# A nanobody at the surface of a pyrophosphokinase

The target is 2-amino-4-hydroxy-6-hydroxymethyldihydropteridine pyrophosphokinase from Prevotellaceae: MADEKQIIIAIGSNYNPRHNLSHAEMILRKHFPNIIFSKPMHTTPIGIVSSDFINRIALCSTVKPLDMILKDIKQMEQTCGNTDRLRRQGIVVIDIDILKYGDKKMHIDDWQRPYIQQLLKEMNLI

The starting binder is a 120-residue nanobody (VHH): QVQLQESGGGLVQPGGSLRLSCAASGFTFSDYQMSWVRQAPGEGREWVSSIIPLGSKTFYAKSVKGRFTIARDNVKNTLYLLMDSLKSDDTAVYYCAKILRPGRFRVDSWGQGTQVTVSS

Structure prediction before any mutation:
Amino acid sequence: MADEKQIIIAIGSNYNPRHNLSHAEMILRKHFPNIIFSKPMHTTPIGIVSSDFINRIALCSTVKPLDMILKDIKQMEQTCGNTDRLRRQGIVVIDIDILKYGDKKMHIDDWQRPYIQQLLKEMNLI
Amino acid sequence: QVQLQESGGGLVQPGGSLRLSCAASGFTFSDYQMSWVRQAPGEGREWVSSIIPLGSKTFYAKSVKGRFTIARDNVKNTLYLLMDSLKSDDTAVYYCAKILRPGRFRVDSWGQGTQVTVSS
Repeated sequence: MADEKQIIIAIGSNYNPRHNLSHAEMILRKHFPNIIFSKPMHTTPIGIVSSDFINRIALCSTVKPLDMILKDIKQMEQTCGNTDRLRRQGIVVIDIDILKYGDKKMHIDDWQRPYIQQLLKEMNLI
Repeated sequence: QVQLQESGGGLVQPGGSLRLSCAASGFTFSDYQMSWVRQAPGEGREWVSSIIPLGSKTFYAKSVKGRFTIARDNVKNTLYLLMDSLKSDDTAVYYCAKILRPGRFRVDSWGQGTQVTVSS
């Protein structure tokens, strides 16, 4: 039996977010066929007030090592349309982050955010 | 490695002005959103202001809007906070922050902070 790891993914966008989240979700489903997503949640990000983010959390599993998943995630962000030029303008076409890989929690400060807690509870992950 | 060094804090009277600076090194400064965050004694950290990498958009907490101005010099790799009309409530340690994920306000690196004290 392969050593399968459960992973928790956060995705978010502040630019055409219905389209860009849908595109990212389609790519994620191809890479993680068992992926399930939370309902979308609007947030007002700290430090960027001009446009709200729409966020989702997803649960899936993988047999890939963490470093390979992080590389895949970076490529998915680029495929969705992230560029250095847009980032310099404050535009987040898509952010895709690993919050948990197996037993390892990542980005500990994110876990305390109210919207992250709400989405995790909604998915029965806490 | 990433280094952020704040300076320019001090003791001022209410209504006074200060200019904070943050010298940045160890990364491509012009690629990152930068922010000021402050912490008053016994309080949590409070976001003050942010500026996008290009410098063309700025954002302010309601408590400082109209009194503070954030700026960056991408040639000198320096972040600034111009503080006018200072109030006792502005007393805090002010930190420069390099932001990795703006939507989650995920800070990559913090400076050591500079003390601003507004006292009668």

The nanobody's third binding loop, CDR3, reaches target strands carrying Ala10, Asp95 and Asp97, with the target's Glu77 and Asp110 adding negative charge nearby. CDR1 and CDR2 meet target residues Arg87 to Gly90, while CDR2 and the framework rest against the target loop around Gly47. Numbering runs sequentially along each chain and follows no antibody scheme.

All structures and binding outcomes here are computed estimates, and none has been measured. Each round makes substitutions in the current lead, the best binder so far.

## CDR2 and the charged contacts of CDR3

Round 1 tries Ile52Trp+Phe59Val. Binder Ile52 lies against target Gln89 and Gly90, and binder Phe59 against target Ile48, Val49 and Ser50. With this pair, the modelled complex seems far more loosely bound. No reliable pose emerges, so neither the added bulk nor the missing ring can be singled out.

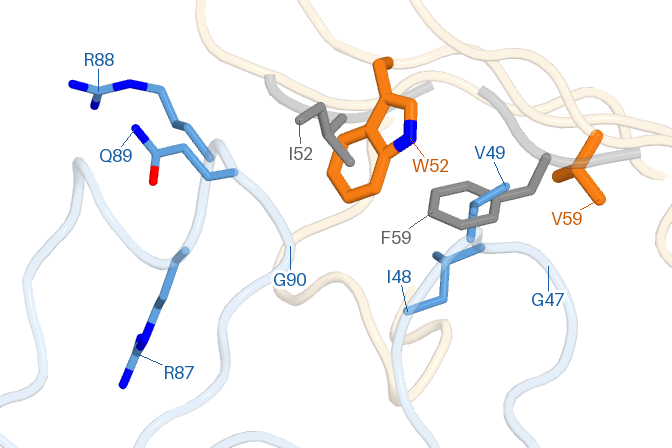
Ile52Trp+Phe59Val near target Gly47 to Val49 and Arg87 to Gly90, with old side chains gray, new ones orange and target residues blue. Only one of the repeated predictions is pictured each time, with dashes for its possible hydrogen bonds; the text counts only contacts that most of the models share.

Round 2 tries Phe59Ile+Arg101Leu, altering the same ring and a CDR3 arginine. That arginine forms salt bridges with target Glu77, Asp95 and Asp97 and a hydrogen bond to the Ile96 backbone. In predicted binding, the variant is severely impaired. Its contacts are uncertain. Losing a positive charge among acids is a plausible cause, although either substitution could contribute.

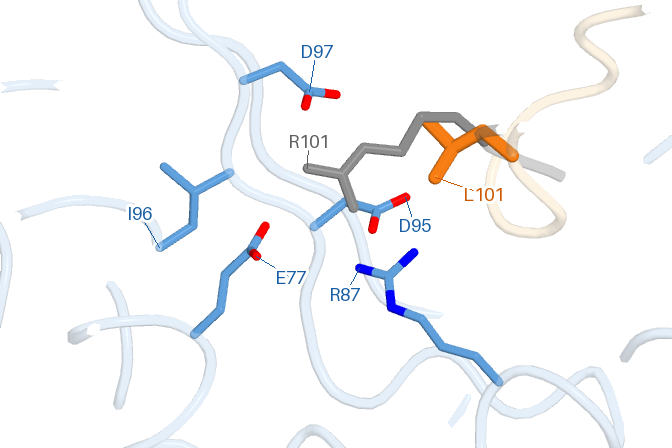
Arg101Leu beside target Glu77, Asp95, Ile96 and Asp97.

Round 3 changes that acid-facing arginine alone, with Arg101Thr. The substitution compromises predicted affinity for the target. The binder cannot be placed with confidence, but a short, neutral threonine presumably cannot replace the salt bridges.

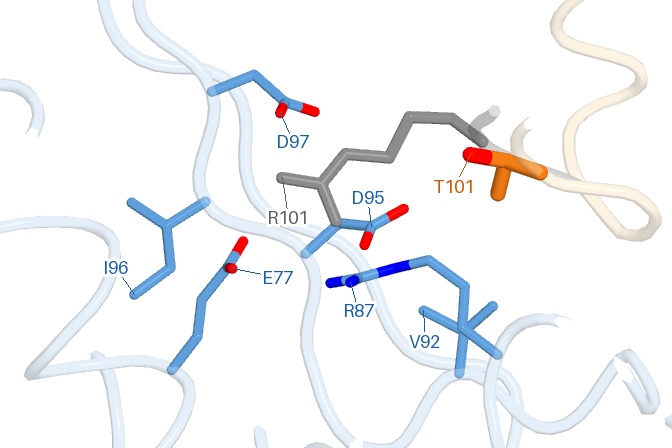
Arg101Thr with target Glu77 and Asp95 to Asp97.

Round 4 tries Arg106Val. Binder Arg106 pairs with target Asp97 and Asp110, and both touches and hydrogen-bonds to target His107. The computed verdict on binding is that it worsens. There is no dependable structure to inspect, though valine offers neither charge nor side-chain hydrogen bonds, which may explain the loss.

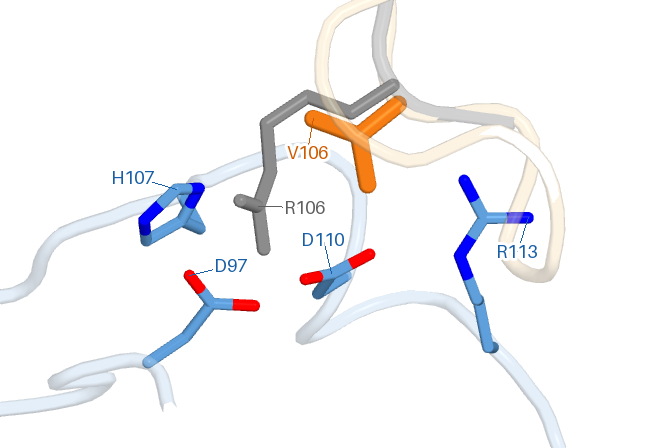
Arg106Val near target Asp97, His107 and Asp110.

Round 5 gives the same contacts a polar replacement, Arg106Asn. This variant is expected to lose much of its affinity. Its placement is again unresolved. Together with valine, asparagine suggests that the position needs arginine's reach or charge, and that polarity is not enough.

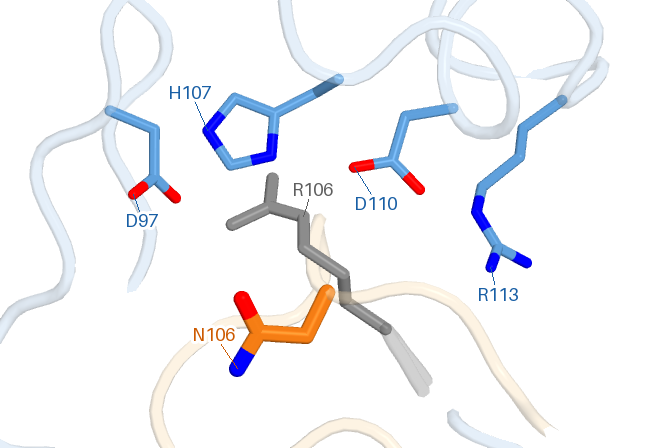
Arg106Asn near target Asp97, His107 and Asp110.

Round 6 tries Ile52Ser, at the binder's contact with target Gln89 and Gly90. Computationally, this binder compares very unfavorably with the current lead, which is still the starting design. No trustworthy pose is found. Serine probably lacks the nonpolar surface that isoleucine lays against the target.

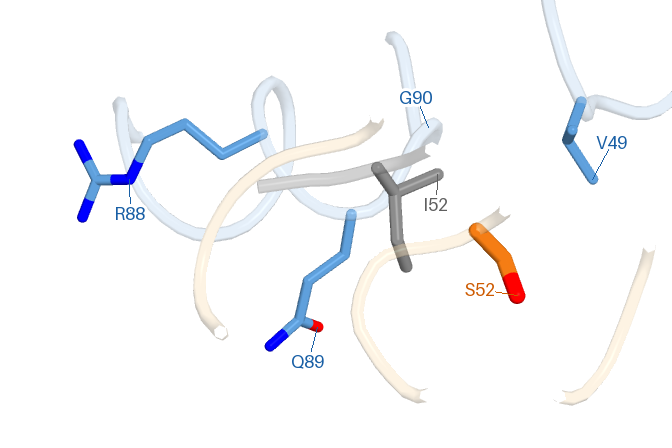
Ile52Ser beside target Arg88, Gln89 and Gly90.

## The CDR3 tip and the target strands

Round 7 tries Gly103Ala+Arg104Leu. Binder Gly103 only grazes target Pro45 and Phe53. Binder Arg104 forms salt bridges with target Asp95 and Asp97, touches Ala10 and Asp110, and has hydrogen bonds with Ala10 and Arg113. With this pair, the modelled complex seems more tightly bound, and it becomes the current lead.

The new alanine nestles against target Gly12, Phe53, Val92 and Asp95, with backbone hydrogen bonds to Asn55 and Asp95. The leucine contacts target Ala10, Ile11 and Asp95 to Asp97, and its backbone bonds to Arg113 and Tyr115. Neighboring binder residues gain packing, although binder Arg101 gives up its salt bridge to target Asp95. Closer fit against the strands appears to outweigh the lost charge pairs, but this round cannot divide the credit.

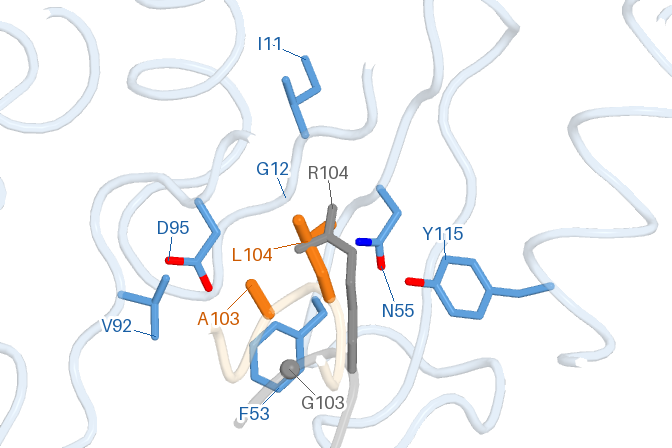
Gly103Ala+Arg104Leu among target Ile11, Gly12, Phe53, Val92, Asp95 and Tyr115.

Round 8 tries Phe105Tyr. Binder Phe105 rests on target Ile46 and Arg113, and its backbone hydrogen-bonds to the latter. Binding-wise, the variant is predicted to be impaired. Tyrosine hydrogen-bonds to target Thr43 and Thr44 and reaches Pro45, Phe53 and Tyr115, but leaves Ile46. Binder Leu104 also loses its backbone bond to target Arg113. Accommodating the hydroxyl may shift the loop at a cost the new contacts do not repay.

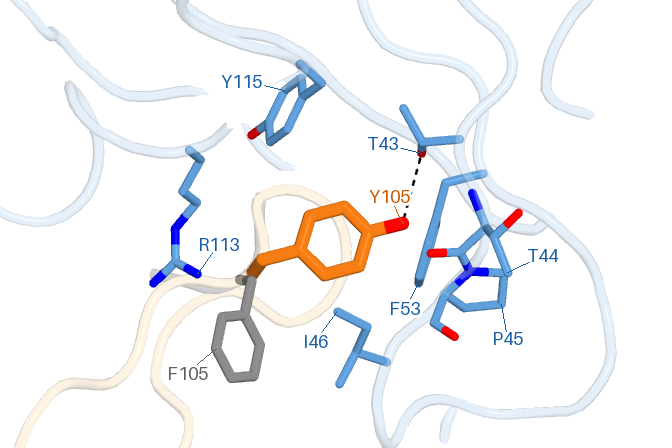
Phe105Tyr with target Thr43 to Ile46, Arg113 and Tyr115.

Round 9 tries Ala103Gly, removing the methyl group from the residue that meets target Gly12, Phe53, Val92 and Asp95. The substitution lowers predicted affinity. Glycine retains only a backbone bond to target Asp95, and binder Arg101 and Leu104 lose packing on target Ile96 and Ile11, respectively. This isolates a contribution from alanine, which probably fills a small space and steadies the loop.

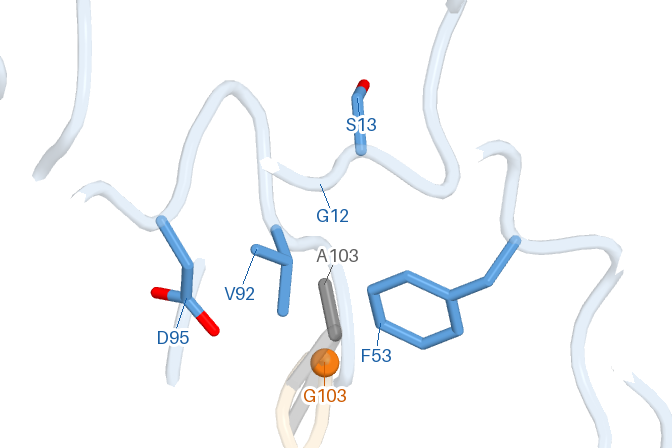
Ala103Gly among target Gly12, Phe53, Val92 and Asp95.

## Around the rim of the site

Round 10 tries Phe59Tyr. In the current lead, binder Phe59 has no persistent contact with the target. The predicted verdict is that binding holds about steady, and phenylalanine stays. Tyrosine touches target Val49, but this contact seems to add little.

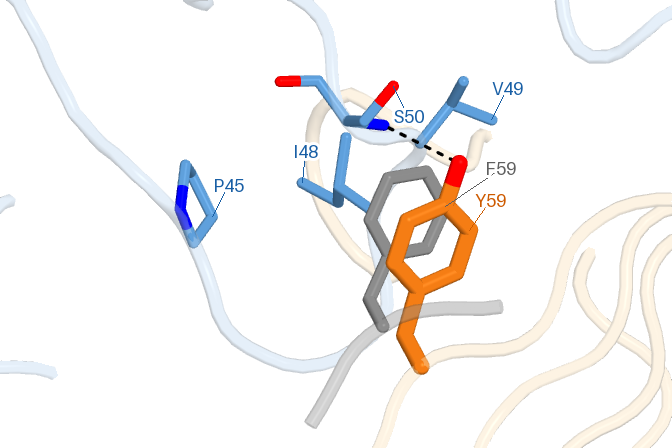
Phe59Tyr beside target Ile48, Val49 and Ser50.

Round 11 tries Pro53Tyr+Phe105Arg. Binder Pro53 leans on target Arg88, and binder Phe105 on target Ile46 and Arg113. The variant is expected to lose a great deal of affinity. It yields no credible pose. Crowding in CDR2 or a positive charge beside target Arg113 could be responsible, and the two cannot be separated here.

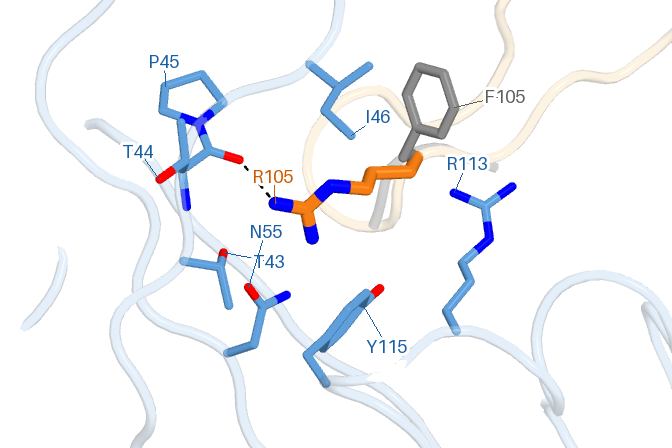
Phe105Arg near target Ile46, Arg113 and Tyr115.

Round 12 tries Tyr32Gln in CDR1, where the tyrosine just brushes target Arg87. Computationally, this variant binds less favorably than the current lead. Glutamine makes no lasting target contact, and the contacts do not explain the decline.

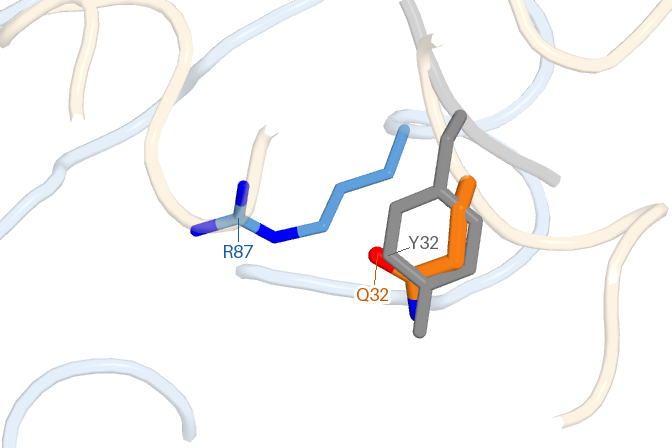
Tyr32Gln beside target Arg87.

Round 13 tries Pro53Trp, changing only the proline that lies against target Arg88. With this substitution, the modelled complex seems much more loosely bound. The binder's position is uncertain. A large ring may not fit, or proline may be needed to shape CDR2, and either reading agrees with round 11.

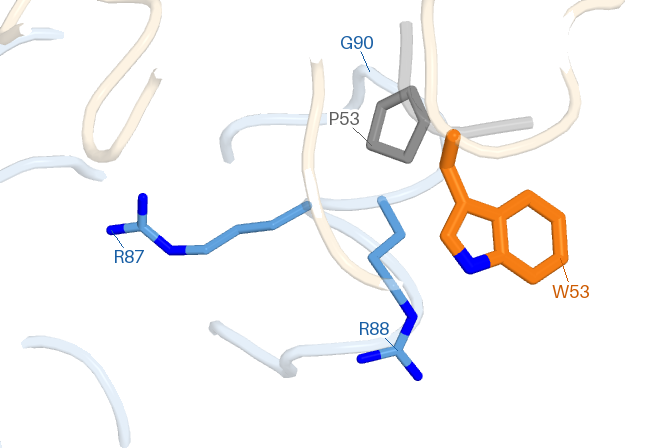
Pro53Trp near target Arg87, Arg88 and Gly90.

Round 14 tries Phe59Ile alone, replacing a ring that has no stable target contact in the current lead. In predicted binding, the variant is impaired. Yet isoleucine touches target Gly47, Ile48 and Val49, and binder Ile52 and Lys57 also reach target Val49. These gains do not account for the result. Since tyrosine is tolerated, an aromatic ring may help support the binder's own structure.

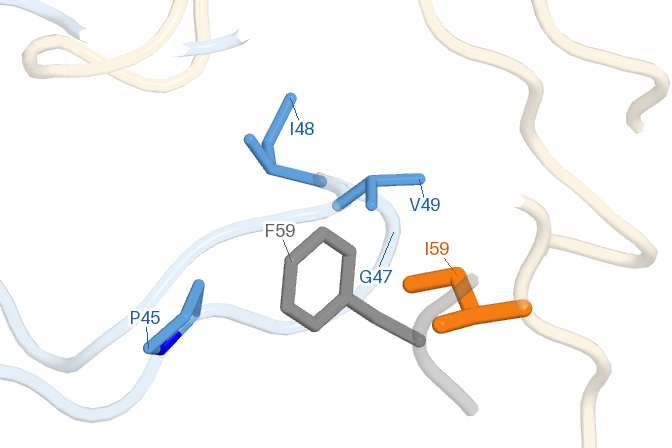
Phe59Ile against target Gly47, Ile48 and Val49.

## CDR3 and the acidic patch

Round 15 tries Leu104Arg+Phe105Leu. Binder Leu104 lies along target Ala10, Ile11 and Asp95 to Asp97, while binder Phe105 meets target Ile46 and Arg113. The pair severely compromises predicted affinity.

The arginine regains salt bridges with target Asp95 and Asp97 but lacks the packing on Ala10, Ile11 and Ile96. Binder Leu105 keeps its backbone bond to target Arg113 without packing against it, and binder Arg101 loses its hold on target Ile96. As in round 7, fit seems to matter more than extra salt bridges, though neither substitution is tested alone.

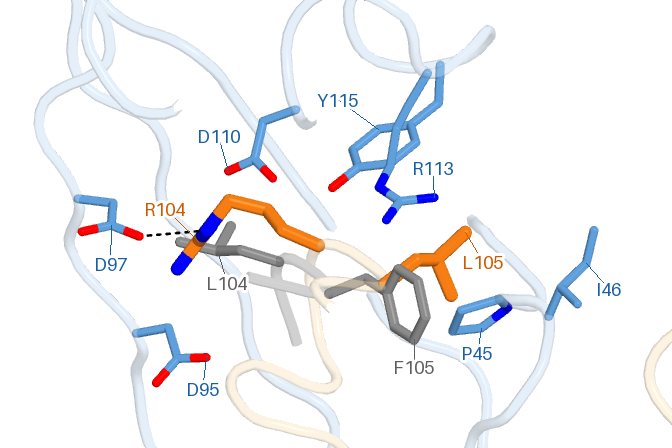
Leu104Arg+Phe105Leu with target Ile46, Asp95, Asp97, Asp110 and Arg113.

Round 16 tries Arg101Lys. Binder Arg101 now forms salt bridges with target Glu77 and Asp97, lies along Asp95 to Asp97, and hydrogen-bonds to the Ile96 backbone. The computed verdict is improved binding, and the variant becomes the current lead. Lysine keeps the bridge to target Glu77, the bond to Ile96 and the packing on Asp95 and Asp97, while giving up the Asp97 bridge and the Ile96 packing. No new contact explains the gain. Unlike threonine or leucine, lysine preserves the charge, and its smaller tip may fit more easily.

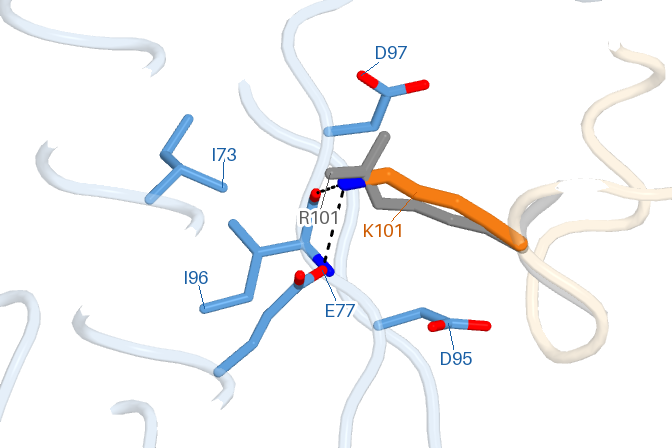
Arg101Lys among target Ile73, Glu77 and Asp95 to Asp97.

## The interface as a whole

The best design carries Arg101Lys+Gly103Ala+Arg104Leu. It is predicted to bind far better than the starting nanobody, with moderate confidence in the modelled interface.

Its sequence is: QVQLQESGGGLVQPGGSLRLSCAASGFTFSDYQMSWVRQAPGEGREWVSSIIPLGSKTFYAKSVKGRFTIARDNVKNTLYLLMDSLKSDDTAVYYCAKILKPALFRVDSWGQGTQVTVSS

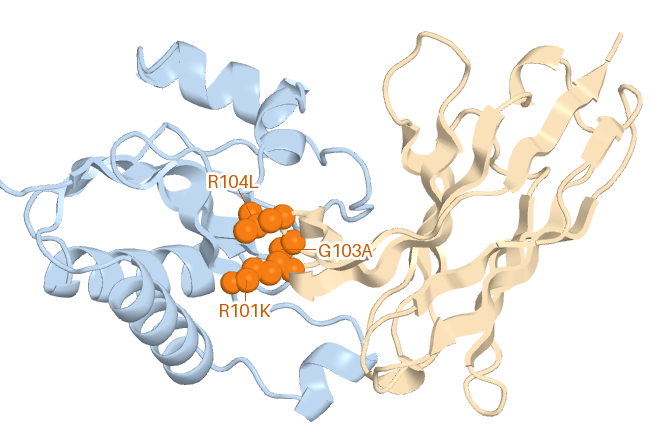
The final complex, with the target pale blue, the binder pale orange and the Arg101Lys+Gly103Ala+Arg104Leu side chains as orange spheres.

The predictions favor a CDR3 with a nonpolar tip between positive charges. Binder position 101 suits a long cationic side chain, preferably lysine, directed at target Glu77, and position 106 suits arginine, facing target Asp97 and His107. Between them, a small alanine at 103 and an accompanying leucine at 104 fit the target strands, while phenylalanine at 105 rests on target Arg113.

Outside CDR3, the predictions favor keeping binder Ile52 and Pro53 against target Arg88 to Gly90, along with binder Tyr32 and an aromatic ring at 59. Binder Asp31, Trp47, Leu54 and Pro102 also make contacts, but their preferences are untested. The models argue against neutral replacements at binder positions 101 and 106, glycine at 103, tyrosine at 105, serine at 52 and a bulky ring at 53. They also caution against judging a substitution by the contacts it adds, since even beside these acids, extra salt bridges can come with weaker predicted binding.